Scientist: The target is a thioredoxin family protein from a Lentisphaerota bacterium: MSGLVHGMKWCAAVVLLTASLGAAESAGWITNFEEAKKIAAEKKLPILMDFSGSDWCIWCQRLDSEVFAQKAFQDYAKDNLVLFLADFPMRAKQPDALKNQNRQLQSIYRVSGYPTVILVSAQGDELARTGYVRGGADAYVEHLKGLLSGRKSNAAGR

The starting design, our first baseline, is a 73-residue minibinder: QNFFDDMAEYILENFDLTEDEEEFYYYIFDPDAFKDDPNGGYMTPEDYRRFQRMLRRLAKRKGIKSLKLLKFL

What is the site like?

Colleague: The target offers hydrophobic I58 and W59 in a helix, near Q61 and R62. Its loops contribute W56, C57, M90, R91, G113, Y114, Y132 and R134. None of these binders has been made or tested; all structures and binding effects are predictions.

Scientist: The binder's Y27, in helix 2, has no steady contact with the target. Would Y27→F make the binder better?

Colleague: Probably not; it looks unchanged. F27 only grazes target W59, and binder G40 loses its backbone hydrogen bond to target Y132. The hydroxyl seems to matter little in this setting, and the baseline stays.

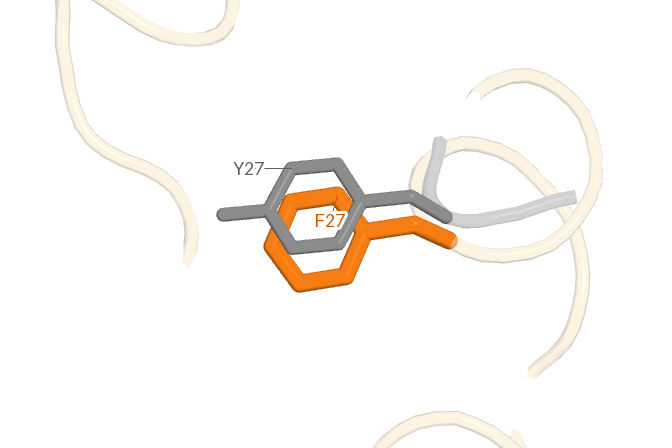
Y27→F, with the old side chain gray and the new one orange; target residues are blue in close-ups, but none is near enough to draw here. Throughout, dashed lines are the polar contacts of just the one model drawn; the text goes by what most predictions agree on, which may be fewer bonds.

Scientist: The binder's loop residue M43 nestles against target W56, C57, I58 and W59, and forms a backbone hydrogen bond with Y114. Briefly: M43→V and binding?

Colleague: It is predicted to impair it. No reliable pose emerges, but a short, branched valine probably cannot reach across that hydrophobic surface as flexible methionine does.

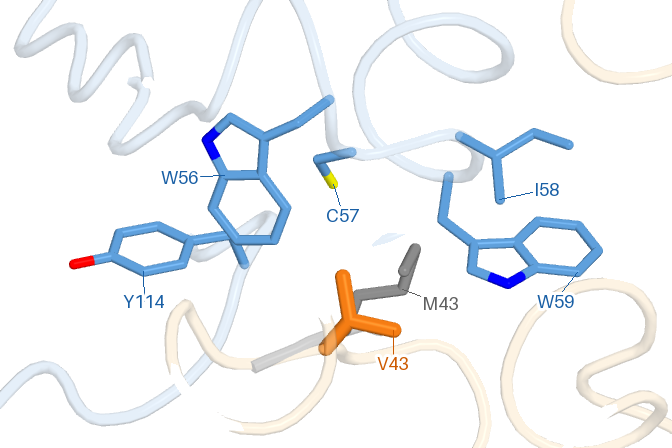
M43→V, with target W56, C57, I58, W59 and Y114.

Scientist: F34, in binder helix 3, rests on target W59. Can you tell me whether F34→D makes this a weaker binder?

Colleague: Not weaker in the prediction, just equivalent, so F34 stays. Aspartate makes no lasting contact and binder G40 loses its bond to target Y132, while binder Y42 settles against target G113, perhaps compensating.

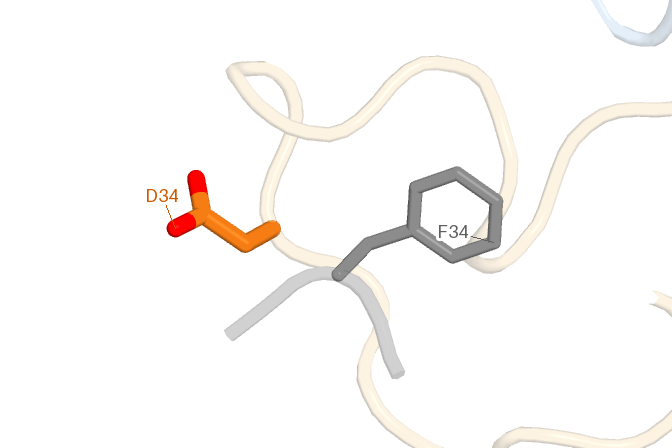
F34→D, with the old binder laid onto the new pose and no target residue close enough to draw.

Scientist: In the same helix, K35 just brushes target R134. Is binding preserved in the K35→A design?

Colleague: Yes, predicted binding is essentially preserved. Alanine brushes R134 too, suggesting that lysine's length and charge add little. The baseline is unchanged.

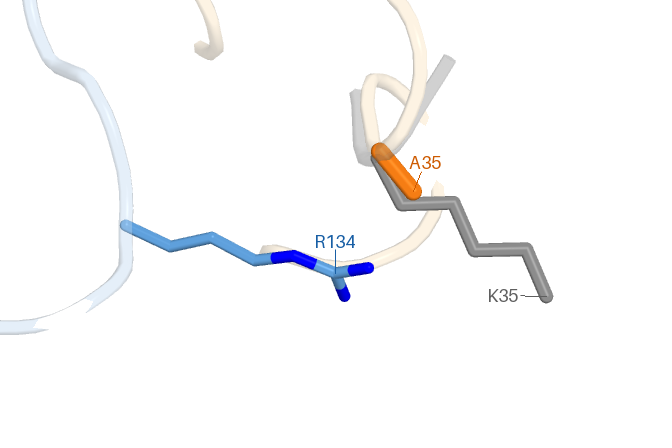
K35→A, with target R134.

Scientist: Y48, in binder helix 4, lies against target W56 and M90 and hydrogen-bonds to R91. Does Y48→T compromise recognition of the target?

Colleague: Yes, predicted recognition is severely compromised. The binder has no dependable placement, so I can only infer that threonine is too small to replace the aromatic ring.

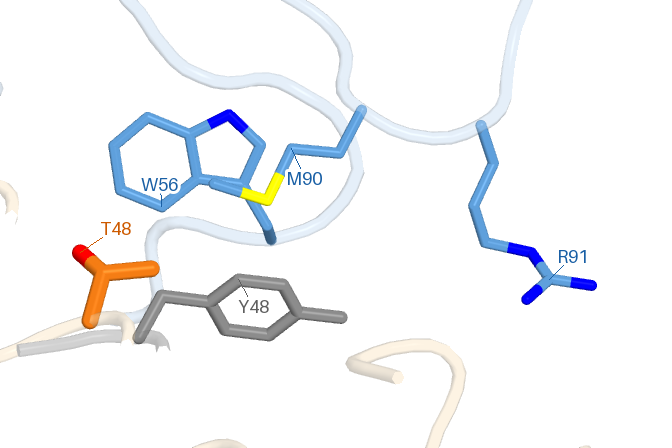
Y48→T, with target W56, M90 and R91.

Scientist: F29, in binder helix 2, leans on target I58. Would F29→D make the binder better?

Colleague: Probably not; it looks worse. The pose shifts, and aspartate merely skims target W59 and R62. Binder P31 replaces F34 against W59, and binder L73 gains a backbone hydrogen bond to target R91. Trading a hydrophobic ring for a charge near I58 likely costs more than these contacts return.

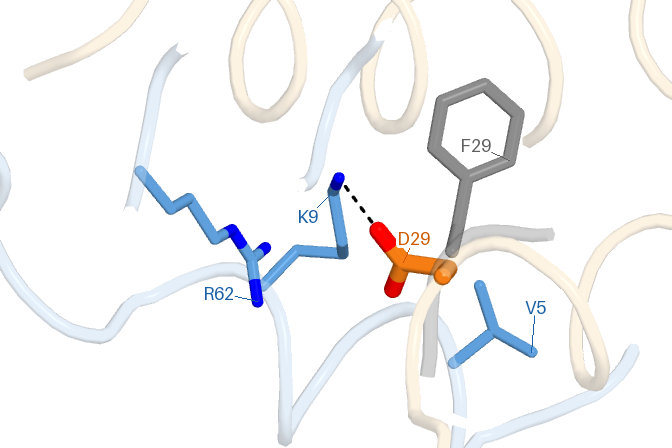
F29→D, with the old binder laid onto the new pose and target V5, K9 and R62.

Scientist: Back to binder Y48, with its contacts to target W56, M90 and R91. Briefly: Y48→R and binding?

Colleague: It is expected to impair it. Arginine still reaches W56 and M90 but lacks the bond to R91. Binder F4 and P31 gain contacts, while F29 leaves target I58 and G40 loses its bond to target Y132. Length alone apparently cannot replace the ring, and a positive charge near R91 may be unwelcome.

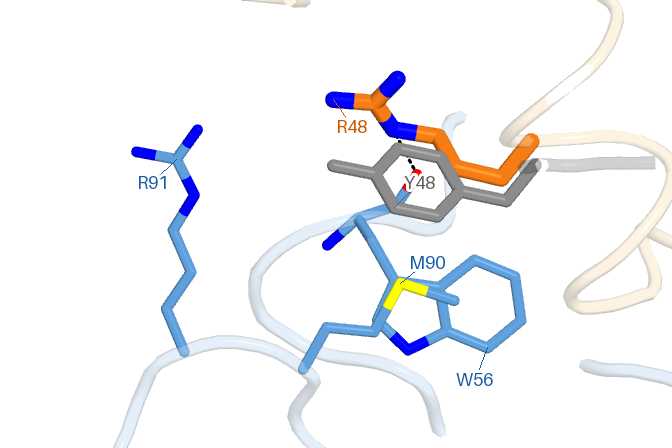
Y48→R, with target W56, M90 and R91.

Scientist: D37, in a binder loop, makes no lasting target contact. I wonder whether D37→S makes this a weaker binder.

Colleague: Not weaker; predicted to be stronger, in fact, and it becomes the baseline. Serine has no steady contact either. Elsewhere, binder F4, P31 and F51 gain contacts with target R62, W59 and I58, respectively, while binder F34 leaves W59 and G40 loses its bond to target Y132. The benefit looks indirect, perhaps through how the loop settles.

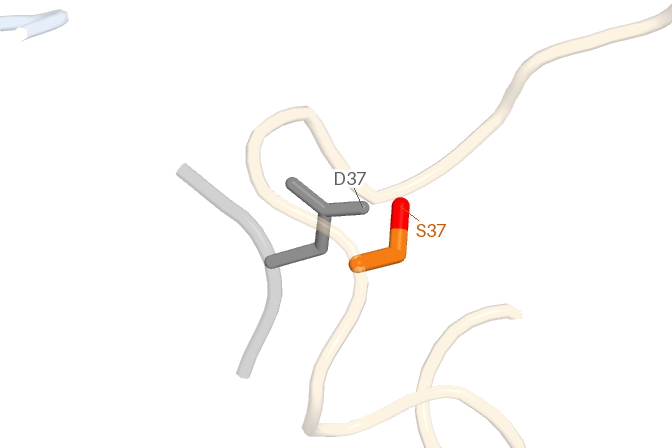
D37→S, with no target residue close enough to draw.

Scientist: L69, in binder helix 5, also has no steady target contact. Is binding preserved with L69→N?

Colleague: No, predicted binding is reduced. Asparagine doesn't engage the target either, so the contacts don't explain it. It does favor helices less than leucine and might unsettle the binder's fold.

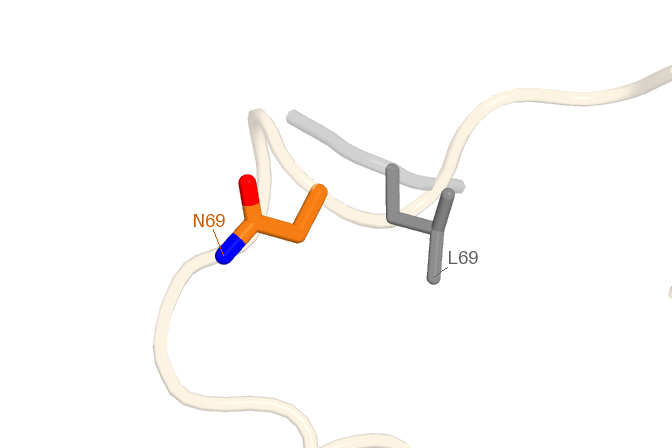
L69→N, with the old binder laid onto the new pose and no target residue close enough to draw.

Scientist: On the baseline carrying S37, binder Y27 still lacks a steady contact. Does Y27→F compromise recognition here?

Colleague: No, predicted recognition improves, and F27 joins S37 in the baseline. The backbones of binder F27 and F29 now hydrogen-bond to target W59 and R62, respectively. Binder I28 meets target I58 and F34 returns to W59, though binder P45 leaves target Y114. Removing the hydroxyl may let helix 2 seat better. The same substitution looks neutral on the starting design, so its value appears to depend on the surrounding sequence.

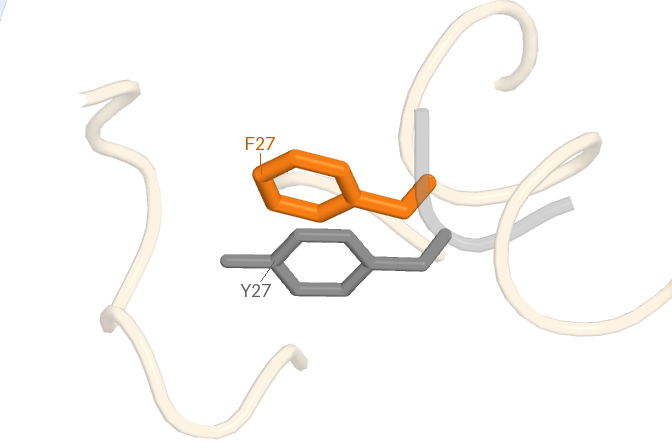
Y27→F, with no target residue close enough to draw.

Scientist: The binder's loop residue Y42 lies over target G113 and Y114. Would Y42→K make the binder better?

Colleague: Probably not; it looks far worse. Lysine touches the same residues, but the backbone bonds from binder F27 and F29 disappear, as does I28's contact with target I58. The flat ring may brace the binder so that helix 2 can engage.

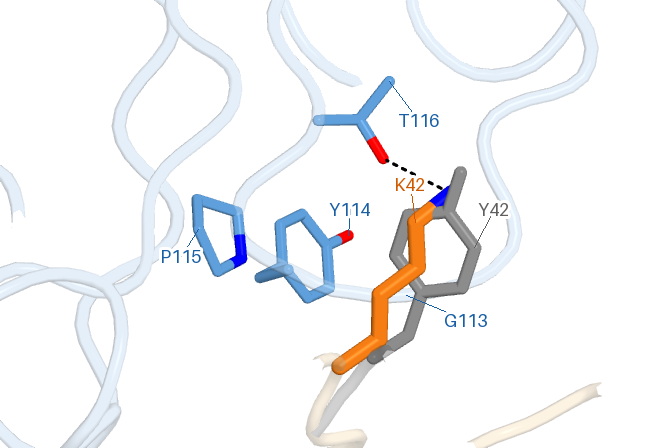
Y42→K, with target G113, Y114, P115 and T116.

Scientist: D32, in binder helix 3, forms a salt bridge with target R134. Briefly: D32→P and binding?

Colleague: It impairs it, by the prediction. Proline sits against target W59 in a shifted pose. Binder D30 takes over the salt bridge, and P45 and L73 gain contacts, but I28 and F34 come off target I58 and W59. Proline's backbone constraint probably disturbs packing that a replacement salt bridge cannot make up for.

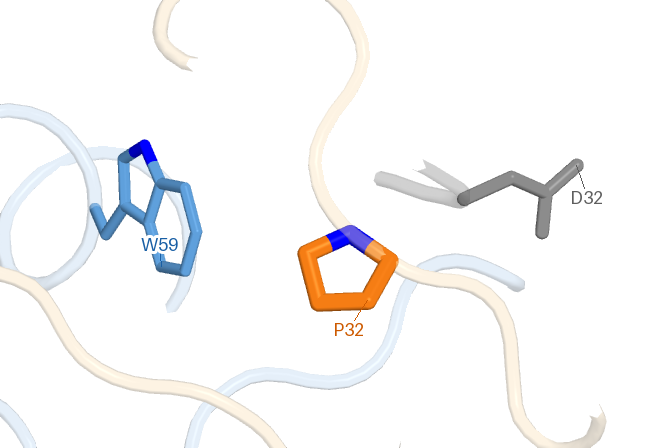
D32→P, with the old binder laid onto the new pose and target W59.

Scientist: I28, in binder helix 2, touches target I58, and its backbone hydrogen-bonds to W59. Might I28→M make this a weaker binder?

Colleague: Not weaker; it is computed to be stronger, and M28 enters the baseline. Methionine keeps the I58 contact without that hydrogen bond. Binder P31 gains target Y132, and binder M43 exchanges I58 for target W56. An unbranched, flexible side chain may let the surrounding interface fit better.

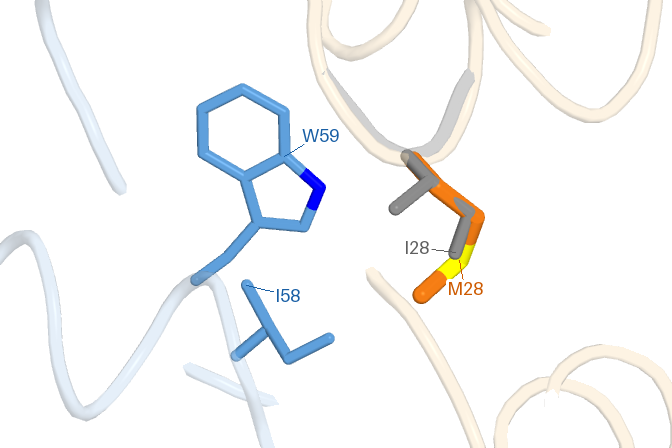
I28→M, with the old binder laid onto the new pose and target I58 and W59.

Scientist: P45, in binder helix 4, sits against target W56 and M90. Is binding preserved in the P45→M design?

Colleague: Yes, essentially preserved, as modelled. Methionine meets the same residues, so either nonpolar side chain seems adequate. The baseline keeps proline.

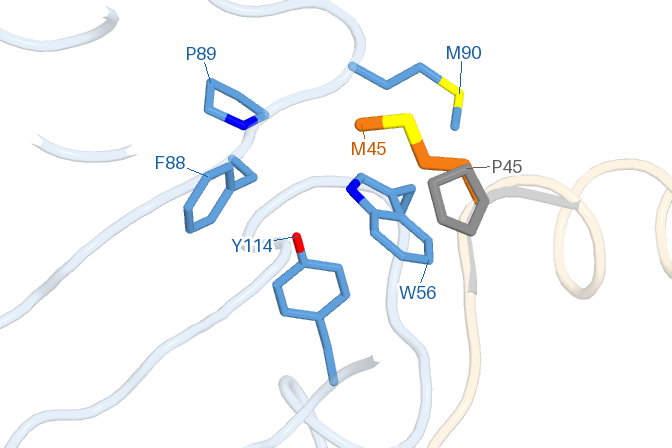
P45→M, with target W56, F88, P89, M90 and Y114.

Scientist: In this baseline, binder Y48 rests on target W56 and M90 without the bond to R91. Does Y48→V compromise recognition?

Colleague: Yes, recognition is predicted to suffer. Valine reaches W56 but not M90, and binder F51 loses target I58. Taken with threonine and arginine, this suggests that the broad ring matters more than the hydrogen bond.

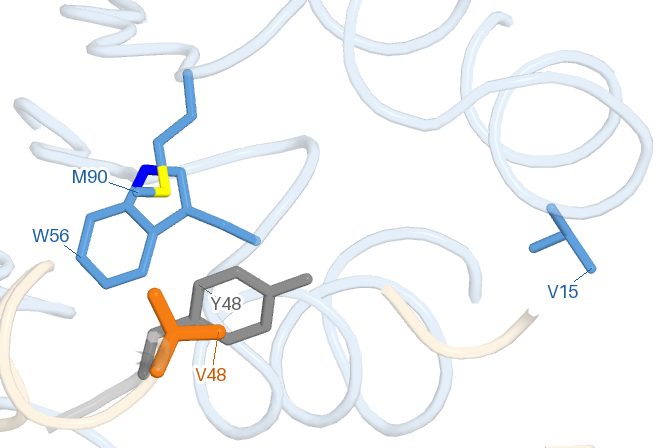
Y48→V, with target V15, W56 and M90.

Scientist: Binder F34, in helix 3, currently lies against target W59. Would F34→Y make the binder better?

Colleague: Probably not; it looks much worse. Tyrosine still touches W59, but the pose moves. Binder D5 gains a salt bridge to target R62, and binder F29 and M43 meet target I58. Meanwhile, binder F4 loses R62, P31 loses target Y132, and F27 loses its backbone bond to W59. Since aspartate is tolerated here in the starting design, polarity alone is an unlikely cause; the ring may lack room for a hydroxyl in this baseline.

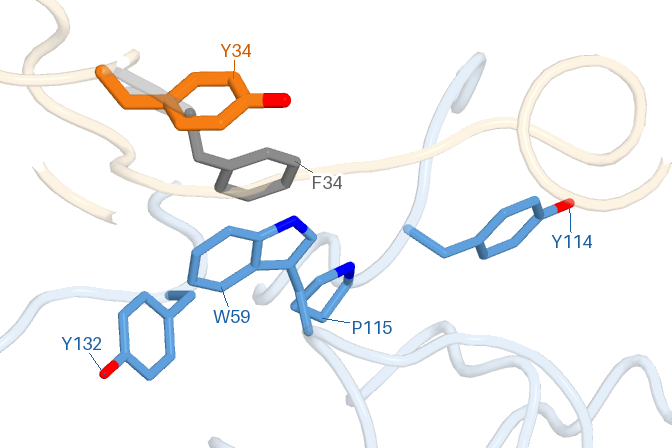
F34→Y, with target W59, Y114, P115 and Y132.

Scientist: Which design comes out best overall?

Colleague: The one carrying D37→S, Y27→F and I28→M, which has a confidently modelled interface and is predicted to be far better than the start: QNFFDDMAEYILENFDLTEDEEEFYYFMFDPDAFKDSPNGGYMTPEDYRRFQRMLRRLAKRKGIKSLKLLKFL

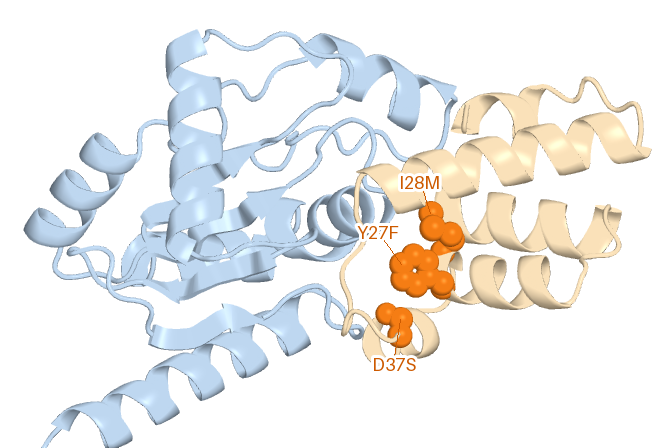
The whole final complex, with the target pale blue, the binder pale orange and the side chains that differ from the start as orange spheres.

Scientist: What does this target want from a binder?

Colleague: The predictions favor hydrophobic and aromatic coverage. On the binder, that means an aromatic Y48 against target W56 and M90, a long, flexible M43 along target W56, C57 and W59, and a flat Y42 over target G113 and Y114. Binder F4, M28, F51 and F72 surround target I58, while P31 and F34 cover W59. Backbone hydrogen bonds from binder F27 and F29, and D32's salt bridge to target R134, complete the interface.

They also favor serine at binder position 37, with phenylalanine at 27 once that serine is present, and they allow some freedom at 35 and 45. They argue against short, branched residues at 43 or 48, positive charges replacing the rings at 42 or 48, aspartate at 29, proline at 32, tyrosine at 34, and asparagine at 69, even though that position has no steady contact with the target.